Target, a putative MerR family transcriptional regulator from the Terrabacteria group (possibly a single domain): MSIQEVSDLMGISSYTLRYYEKIGLLSFVRRDAHGVRQFEPEDLLTLNTVRCLKETGMPLKEIKHYLTLIQEGMASA

Starting binder, a nanobody: QVQLQESGGGLVQPGGSLRLSCIASGRTDSIHVVGWFRQVPGKERTFVSGINWERGSTYYVNSVKGRFTISRDRAKNTVYLQMNSLKPEDTAVYYCAALLYGSPGTYWGQGTQVTVSS

Modelled complex:
Amino acid sequence: MSIQEVSDLMGISSYTLRYYEKIGLLSFVRRDAHGVRQFEPEDLLTLNTVRCLKETGMPLKEIKHYLTLIQEGMASA
Amino acid sequence: QVQLQESGGGLVQPGGSLRLSCIASGRTDSIHVVGWFRQVPGKERTFVSGINWERGSTYYVNSVKGRFTISRDRAKNTVYLQMNSLKPEDTAVYYCAALLYGSPGTYWGQGTQVTVSS
């Protein structure tokens, strides 16, 4: 999925999604060989979690730590 | 909390049609995005289609574009998947899933079997 397709489905502006990437909240999203972001469907689930945590006021550092733990937990399964 | 219940699965011949329903109950006022996933035994669940609850924006994976249509009826708290021109490769258990505002994580239904066979 492109960033625009994610924006349309999730109702999150492309500007906000690019901001999330700038501040490091989209580390789970891969880029293709041309450097274009390619969202996988499971990335939408993670993105919703990030959005919810940010809306509750969780500090950026803590959100990033949580994302690391989730990714490590999934890998150790 | 939201509870999801799928229905409308069954056995159909290739080229046939089915309409799946996903009825939501509980905290339905917080629904953000509803999607359909499907799973073949021994494989991971894969995304099929999604709809933004409030805006009505839709997305389809390429393998179902032009054949499947997702829609929602907010008054009935229901999401539909109209599946036309069904192929044997569409055979799977279909799950609906909801993302909520203000609650992290994903809420899943129990699934409905779709079998496309001659």

The site is mostly helical, taking in target E5, D8, L9, M10, P41, E42, L44, L45, N48, T49, R51 and C52, with M1 and G11 in loops. The binder meets it with all three CDR loops and framework residue F47. Numbering runs sequentially along each chain, without an antibody scheme.

Every structure here is computed, and every effect on binding is inferred from those models rather than measured. Each design swaps binder residues in the baseline, the best sequence so far.

## Design 1

Problem: Binder N52 in CDR2 hydrogen-bonds to the backbone of target L9. In CDR3, L99 packs against target M10, L45 and N48, while L100 grazes N48 and C52. Would N52Y, L99W and L100H strengthen the grip?

Solution: No, the predicted grip is far weaker, and no reliable pose emerges. Large rings at 52 and 99 may crowd the interface, but no single swap can be blamed.

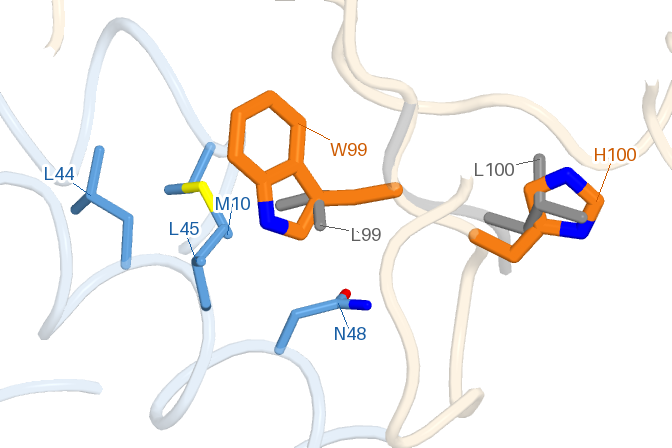
L99W and L100H, laid onto the earlier pose near target M10, L44, L45 and N48, with old side chains gray, new ones orange and target residues blue. These views use one predicted model apiece and draw its polar contacts as dashes; the text counts only contacts that most of the models share.

## Design 2

Problem: Binder Y59 in CDR2 rests against target M1 and E5. If the budget covers only variants that improve binding, does Y59M qualify?

Solution: It doesn't; predicted binding drops sharply, and the model cannot place the binder with confidence. Flexible methionine probably cannot replace the broad, rigid face of a ring.

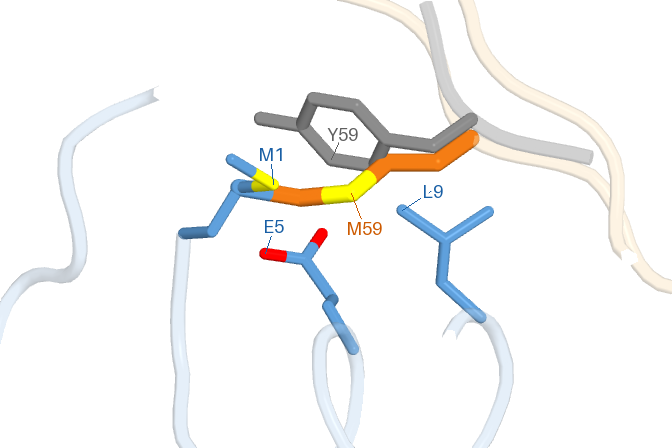
Y59M beside target M1, E5 and L9.

## Design 3

Problem: Binder S57 in CDR2 hydrogen-bonds to the backbone of target D8. Is binding lost with S57A?

Solution: No, binding is predicted to improve, and S57A joins the baseline. Alanine only brushes target D8 and L9, and binder R55 stops packing against target G11. Lost contacts do not explain a gain, though the serine's bond may barely repay the cost of taking its hydroxyl out of water.

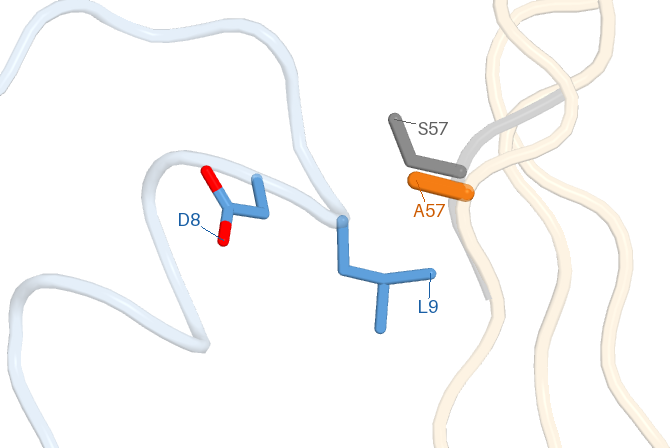
S57A beside target D8 and L9.

## Design 4

Problem: Binder Y59 lays its ring against target M1 and E5. Does Y59A favour or disfavour binding?

Solution: It strongly disfavours predicted binding, leaving no trustworthy pose. With both methionine and alanine falling short, the aromatic ring looks important to seating CDR2.

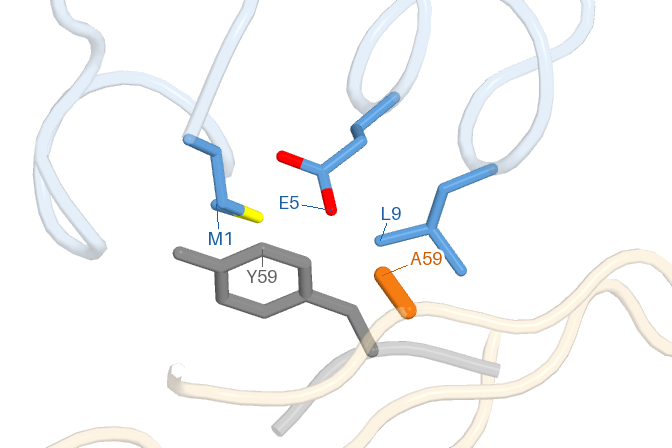
Y59A near target M1, E5 and L9.

## Design 5

Problem: Binder R55 in CDR2 now only skims target G11. Would R55S tighten the binder's hold?

Solution: No, predicted binding stays roughly where it was, so the baseline stands. Serine makes faint contact with target D8 instead. The arginine's length and charge appear to contribute little.

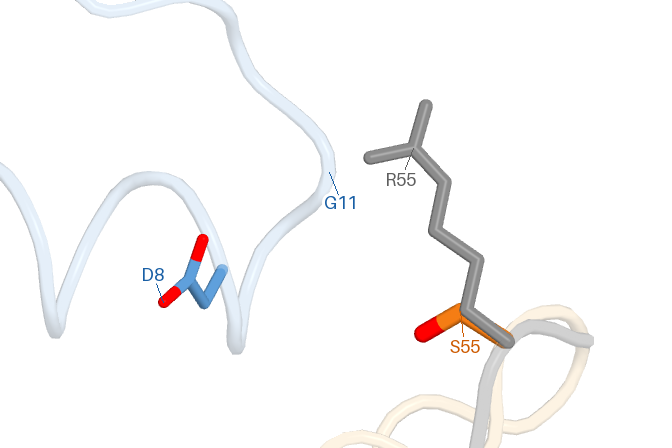
R55S with target D8 and G11.

## Design 6

Problem: In CDR2, binder I51 grazes target L9, R55 grazes G11, and Y59 packs against M1 and E5. Do I51E, R55Y and Y59L qualify as an improvement?

Solution: They don't; modelled binding falls steeply, with no dependable pose. Losing the ring at 59 could be enough, as designs 2 and 4 suggest. A charge at the usually buried position 51 might also unsettle the nanobody.

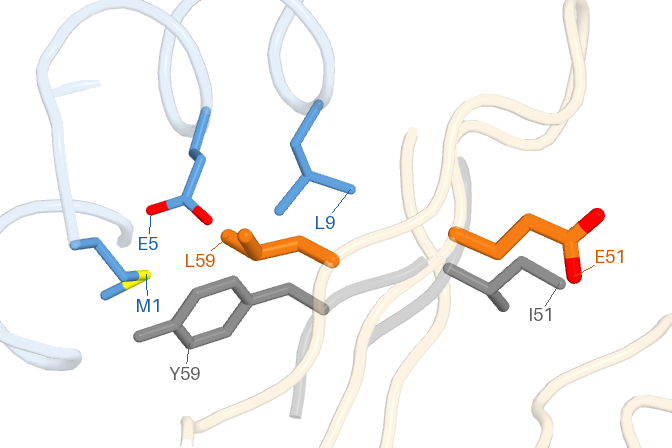
Y59L and I51E near target M1, E5 and L9.

## Design 7

Problem: Binder Y59 sits against target M1 and E5. In CDR3, L100 lightly touches target N48 and C52, and G105 brushes N48 and T49. Is binding lost with Y59W, L100Y and G105K?

Solution: No, it is preserved in the prediction, though the baseline is unchanged. W59 keeps both contacts and adds a hydrogen bond to target E5. Y100 finds no steady partner, and K105 grazes N48. Binder F47 gains packing on target L9, and the backbones of binder S103 and P104 bond to target N48 and T49. The additions bring no net gain, but the result fits a need for an aromatic at 59.

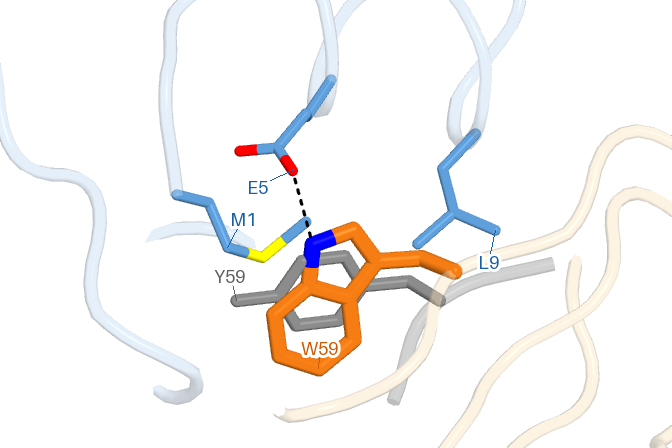
Y59W beside target M1, E5 and L9.

## Design 8

Problem: In CDR1, binder H32 packs on target M10 and hydrogen-bonds to its backbone and to R51, while V33 packs on L9 and M10. G102 in CDR3 grazes target C52. Do H32E, V33W and G102N favour or disfavour binding?

Solution: They do neither in the model, and are not kept. E32 forms a salt bridge with target R51 but gives up M10, while W33 and N102 repeat the old contacts. The backbone of binder F47 bonds to target E42, and binder Y59 reaches L9. Gains and losses may cancel.

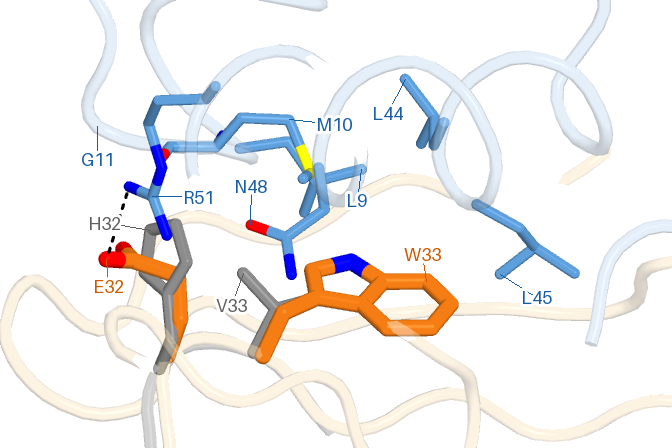
H32E and V33W among target L9, M10, G11, L44, L45, N48 and R51.

## Design 9

Problem: Binder Y101 in CDR3 leans on target R51. Would Y101F strengthen the grip?

Solution: No, expected binding is about the same, and tyrosine stays. Phenylalanine leans on R51 too, suggesting that the ring supplies the contact and the hydroxyl is dispensable.

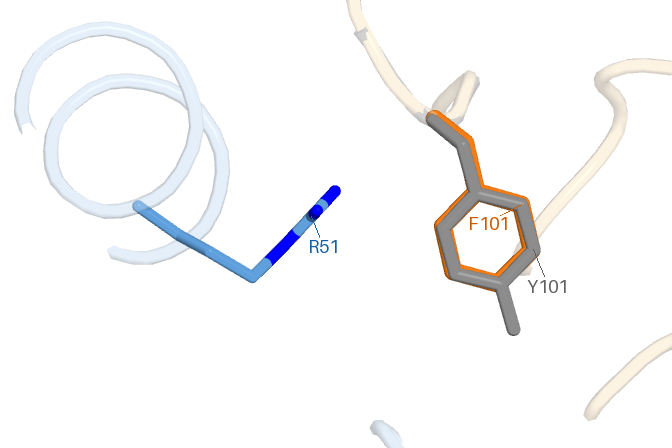
Y101F beside target R51.

## Design 10

Problem: Binder R55 makes only glancing contact with target G11. On a budget reserved for better binders, does R55T qualify?

Solution: It doesn't; predicted binding is flat. Like serine, threonine just brushes target D8, probably too lightly to matter.

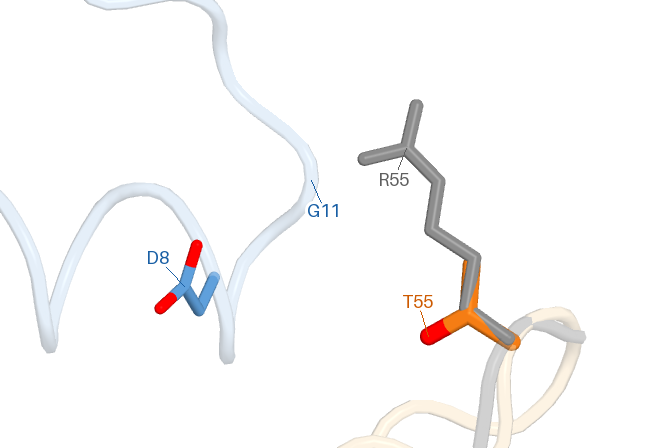
R55T with target D8 and G11.

## Design 11

Problem: Binder A57 lies in light contact with target D8 and L9. Is binding lost with A57W?

Solution: Yes, predicted binding declines severely, and no convincing pose remains. A position that accommodates serine and alanine so near the target helix probably lacks room for tryptophan.

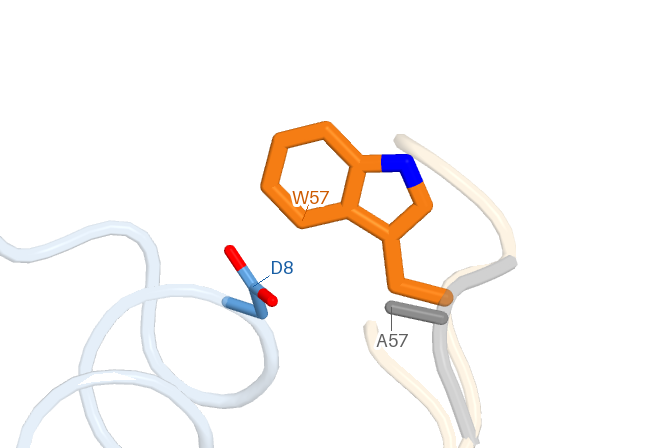
A57W beside target D8.

## Design 12

Problem: Binder L99 packs against target M10, L45 and N48, while binder R55 and G102 skim target G11 and C52 respectively. Do R55L, L99N and G102F favour or disfavour binding?

Solution: They disfavour it in the prediction. N99 retains only target N48, and L55 and F102 remain marginal. New bonds from the backbones of binder L100 and Y101 to target R51 do not compensate. Lost hydrophobic packing at 99 is the likeliest cause, although that swap is not tested alone.

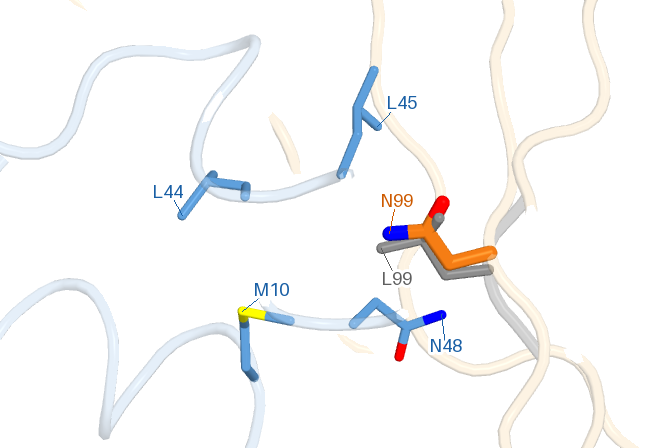
L99N among target M10, L44, L45 and N48.

## Design 13

Problem: Binder R55 sits at the edge of the site, just reaching target G11. Would R55A firm up the hold?

Solution: No, computed binding hardly moves, and arginine stays. Alanine has no lasting contact with the target. Three neutral single swaps suggest that this side chain carries little of the interface.

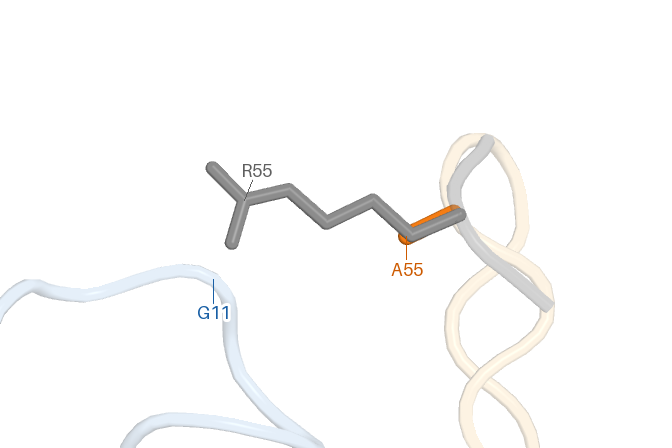
R55A near target G11.

## Design 14

Problem: Binder S103 in CDR3 brushes target N48 and C52. Does S103F earn a place among variants that improve binding?

Solution: It doesn't; modelled binding is level. Phenylalanine touches the same residues just as lightly, so its ring seems to find no pocket to fill.

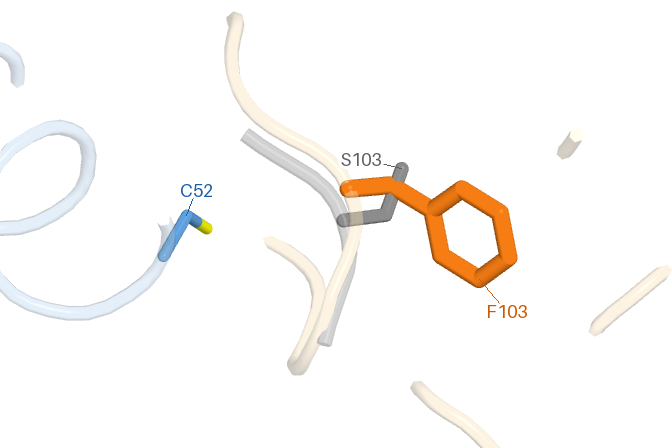
S103F near target C52.

## Design 15

Problem: Binder H32 packs on target M10 and hydrogen-bonds to both the M10 backbone and R51. Is binding lost with H32N?

Solution: No, the prediction shows a gain, and H32N enters the baseline. Asparagine keeps all three interactions. Binder L99 trades target N48 for L44, the binder S103 backbone bonds to N48, and binder P104 loses its packing on target T49. The compact amide may satisfy the same partners while letting CDR3 settle more favourably.

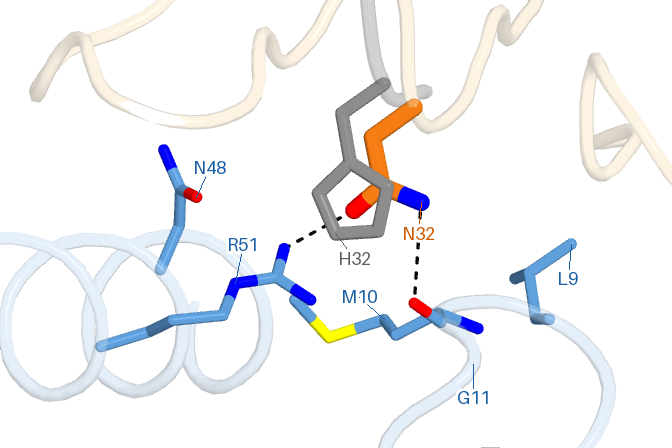
H32N among target L9, M10, G11, N48 and R51.

## Design 16

Problem: Binder G105 in CDR3 grazes target N48. Does G105R favour or disfavour binding?

Solution: It is predicted to do neither, so glycine stays. Arginine also just grazes N48. Binder L99 shifts from target L44 back to N48, and P104 packs on and bonds to target T49, but binder N32 and Y101 both let go of target R51. The rearrangement looks like an even trade.

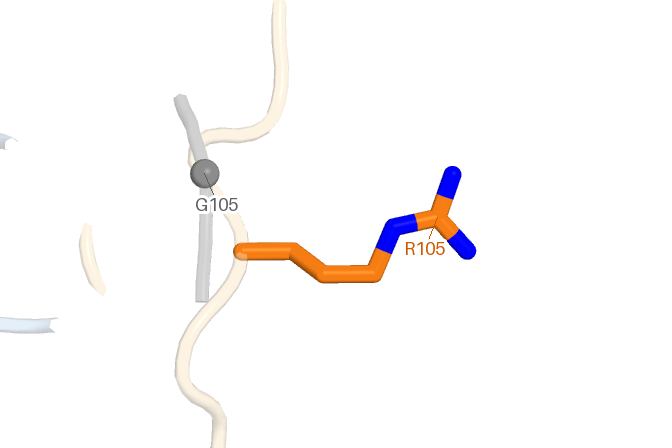
G105R, with no target residue close enough to be drawn.

## Design 17

Problem: Binder G50 in CDR2 has slight contact with target L9, as do K100's forerunner L100 with target N48 and T106 with target L45, both in CDR3. Would G50Y, L100K and T106E strengthen the grip?

Solution: Yes, predicted binding strengthens, and all three join the baseline. Y50 packs against target L9, P41 and L44 and hydrogen-bonds to the P41 backbone. E106 packs on target L45, while K100 stays peripheral. Binder Y59 gains target L9 as V33 loses it, and P104 regains T49. Tyrosine plausibly fills a hydrophobic gap, but this design alone cannot divide the credit.

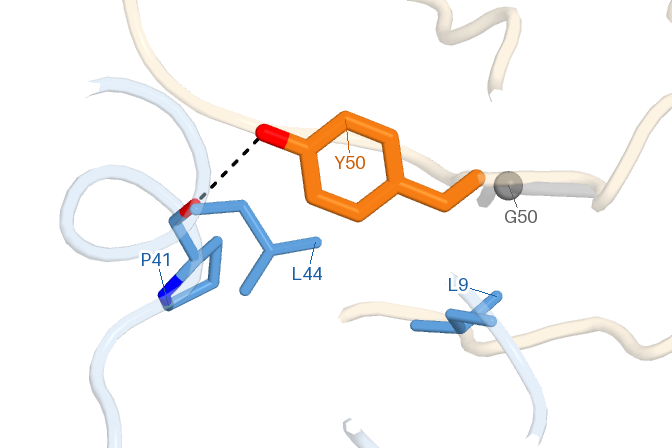
G50Y among target L9, P41 and L44.

## Design 18

Problem: Binder P104 in CDR3 packs against target T49 and C52. With only improvements worth paying for, does P104G qualify?

Solution: It doesn't; predicted binding goes down. Glycine merely skims C52, and binder N32, A57 and Y59 lose contacts with target R51, D8 and E5 respectively. New bonds from the backbones of binder F47 and K100 to target E42 and N48 do not make up for it. Proline probably provides both a packing surface and a stiffer loop.

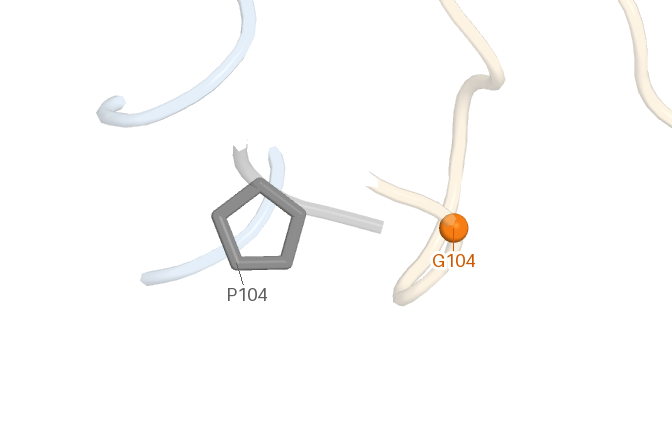
P104G, with the old binder laid onto the new pose and no target residue close enough to be drawn.

## Design 19

Problem: Binder Y50 contacts target L9, P41 and L44 and bonds to the P41 backbone. Is binding lost with Y50G?

Solution: Yes, modelled binding declines, so tyrosine stays. Glycine only grazes L9. Binder V33 recovers target L9, but N32, Y59 and L99 lose their packing on target M10, L9 and L44 respectively. Because K100 and E106 remain, this reversal isolates a contribution from Y50, which seems to support its neighbours too.

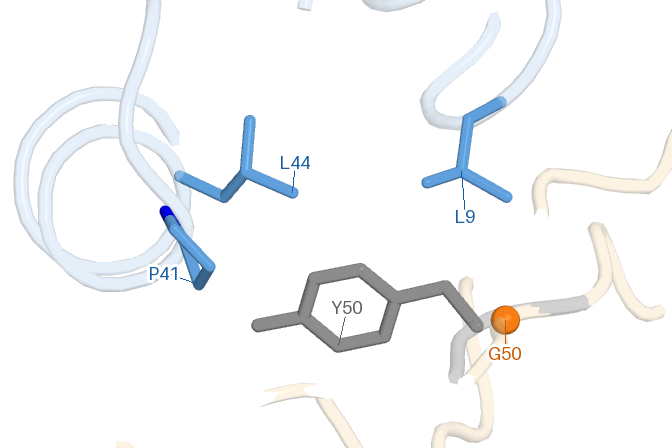
Y50G among target L9, P41 and L44.

## What this target wants

The best sequence overall is design 17, carrying H32N, G50Y, S57A, L100K and T106E: QVQLQESGGGLVQPGGSLRLSCIASGRTDSINVVGWFRQVPGKERTFVSYINWERGATYYVNSVKGRFTISRDRAKNTVYLQMNSLKPEDTAVYYCAALKYGSPGEYWGQGTQVTVSS

Its predicted binding is far better than the starting binder's, although the modelled interface is only moderately confident.

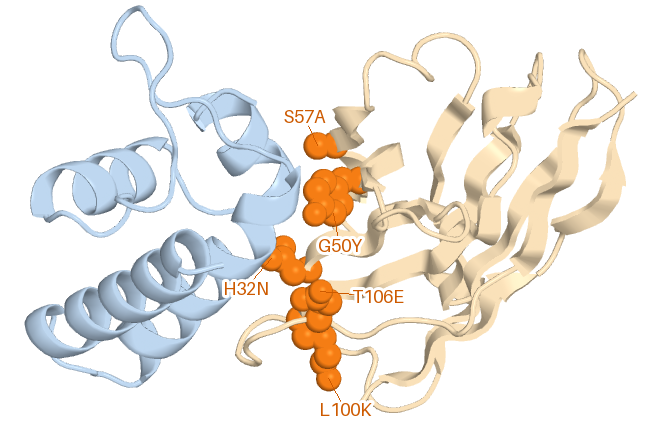
The whole final complex, with the target pale blue, the binder pale orange and side chains that differ from the start as orange spheres.

The predictions favour covering the hydrophobic patch of target L9, M10, P41, L44 and L45, with hydrogen bonds around it. On the binder, that means tyrosine at 50, an aromatic at 59 against target M1, E5 and L9, and probably a hydrophobic residue such as leucine at 99. They also favour asparagine at 32 linking target M10 and R51, small alanine at 57, and proline at 104 against target T49 and C52. Either tyrosine or phenylalanine serves at 101.

Single swaps at binder 55, 103 and 105 make little predicted difference, and the separate value of K100 and E106 is unknown. The changes to avoid, by these predictions, are removing the ring at 50 or 59, putting bulk at 57, and replacing the proline at 104 with glycine.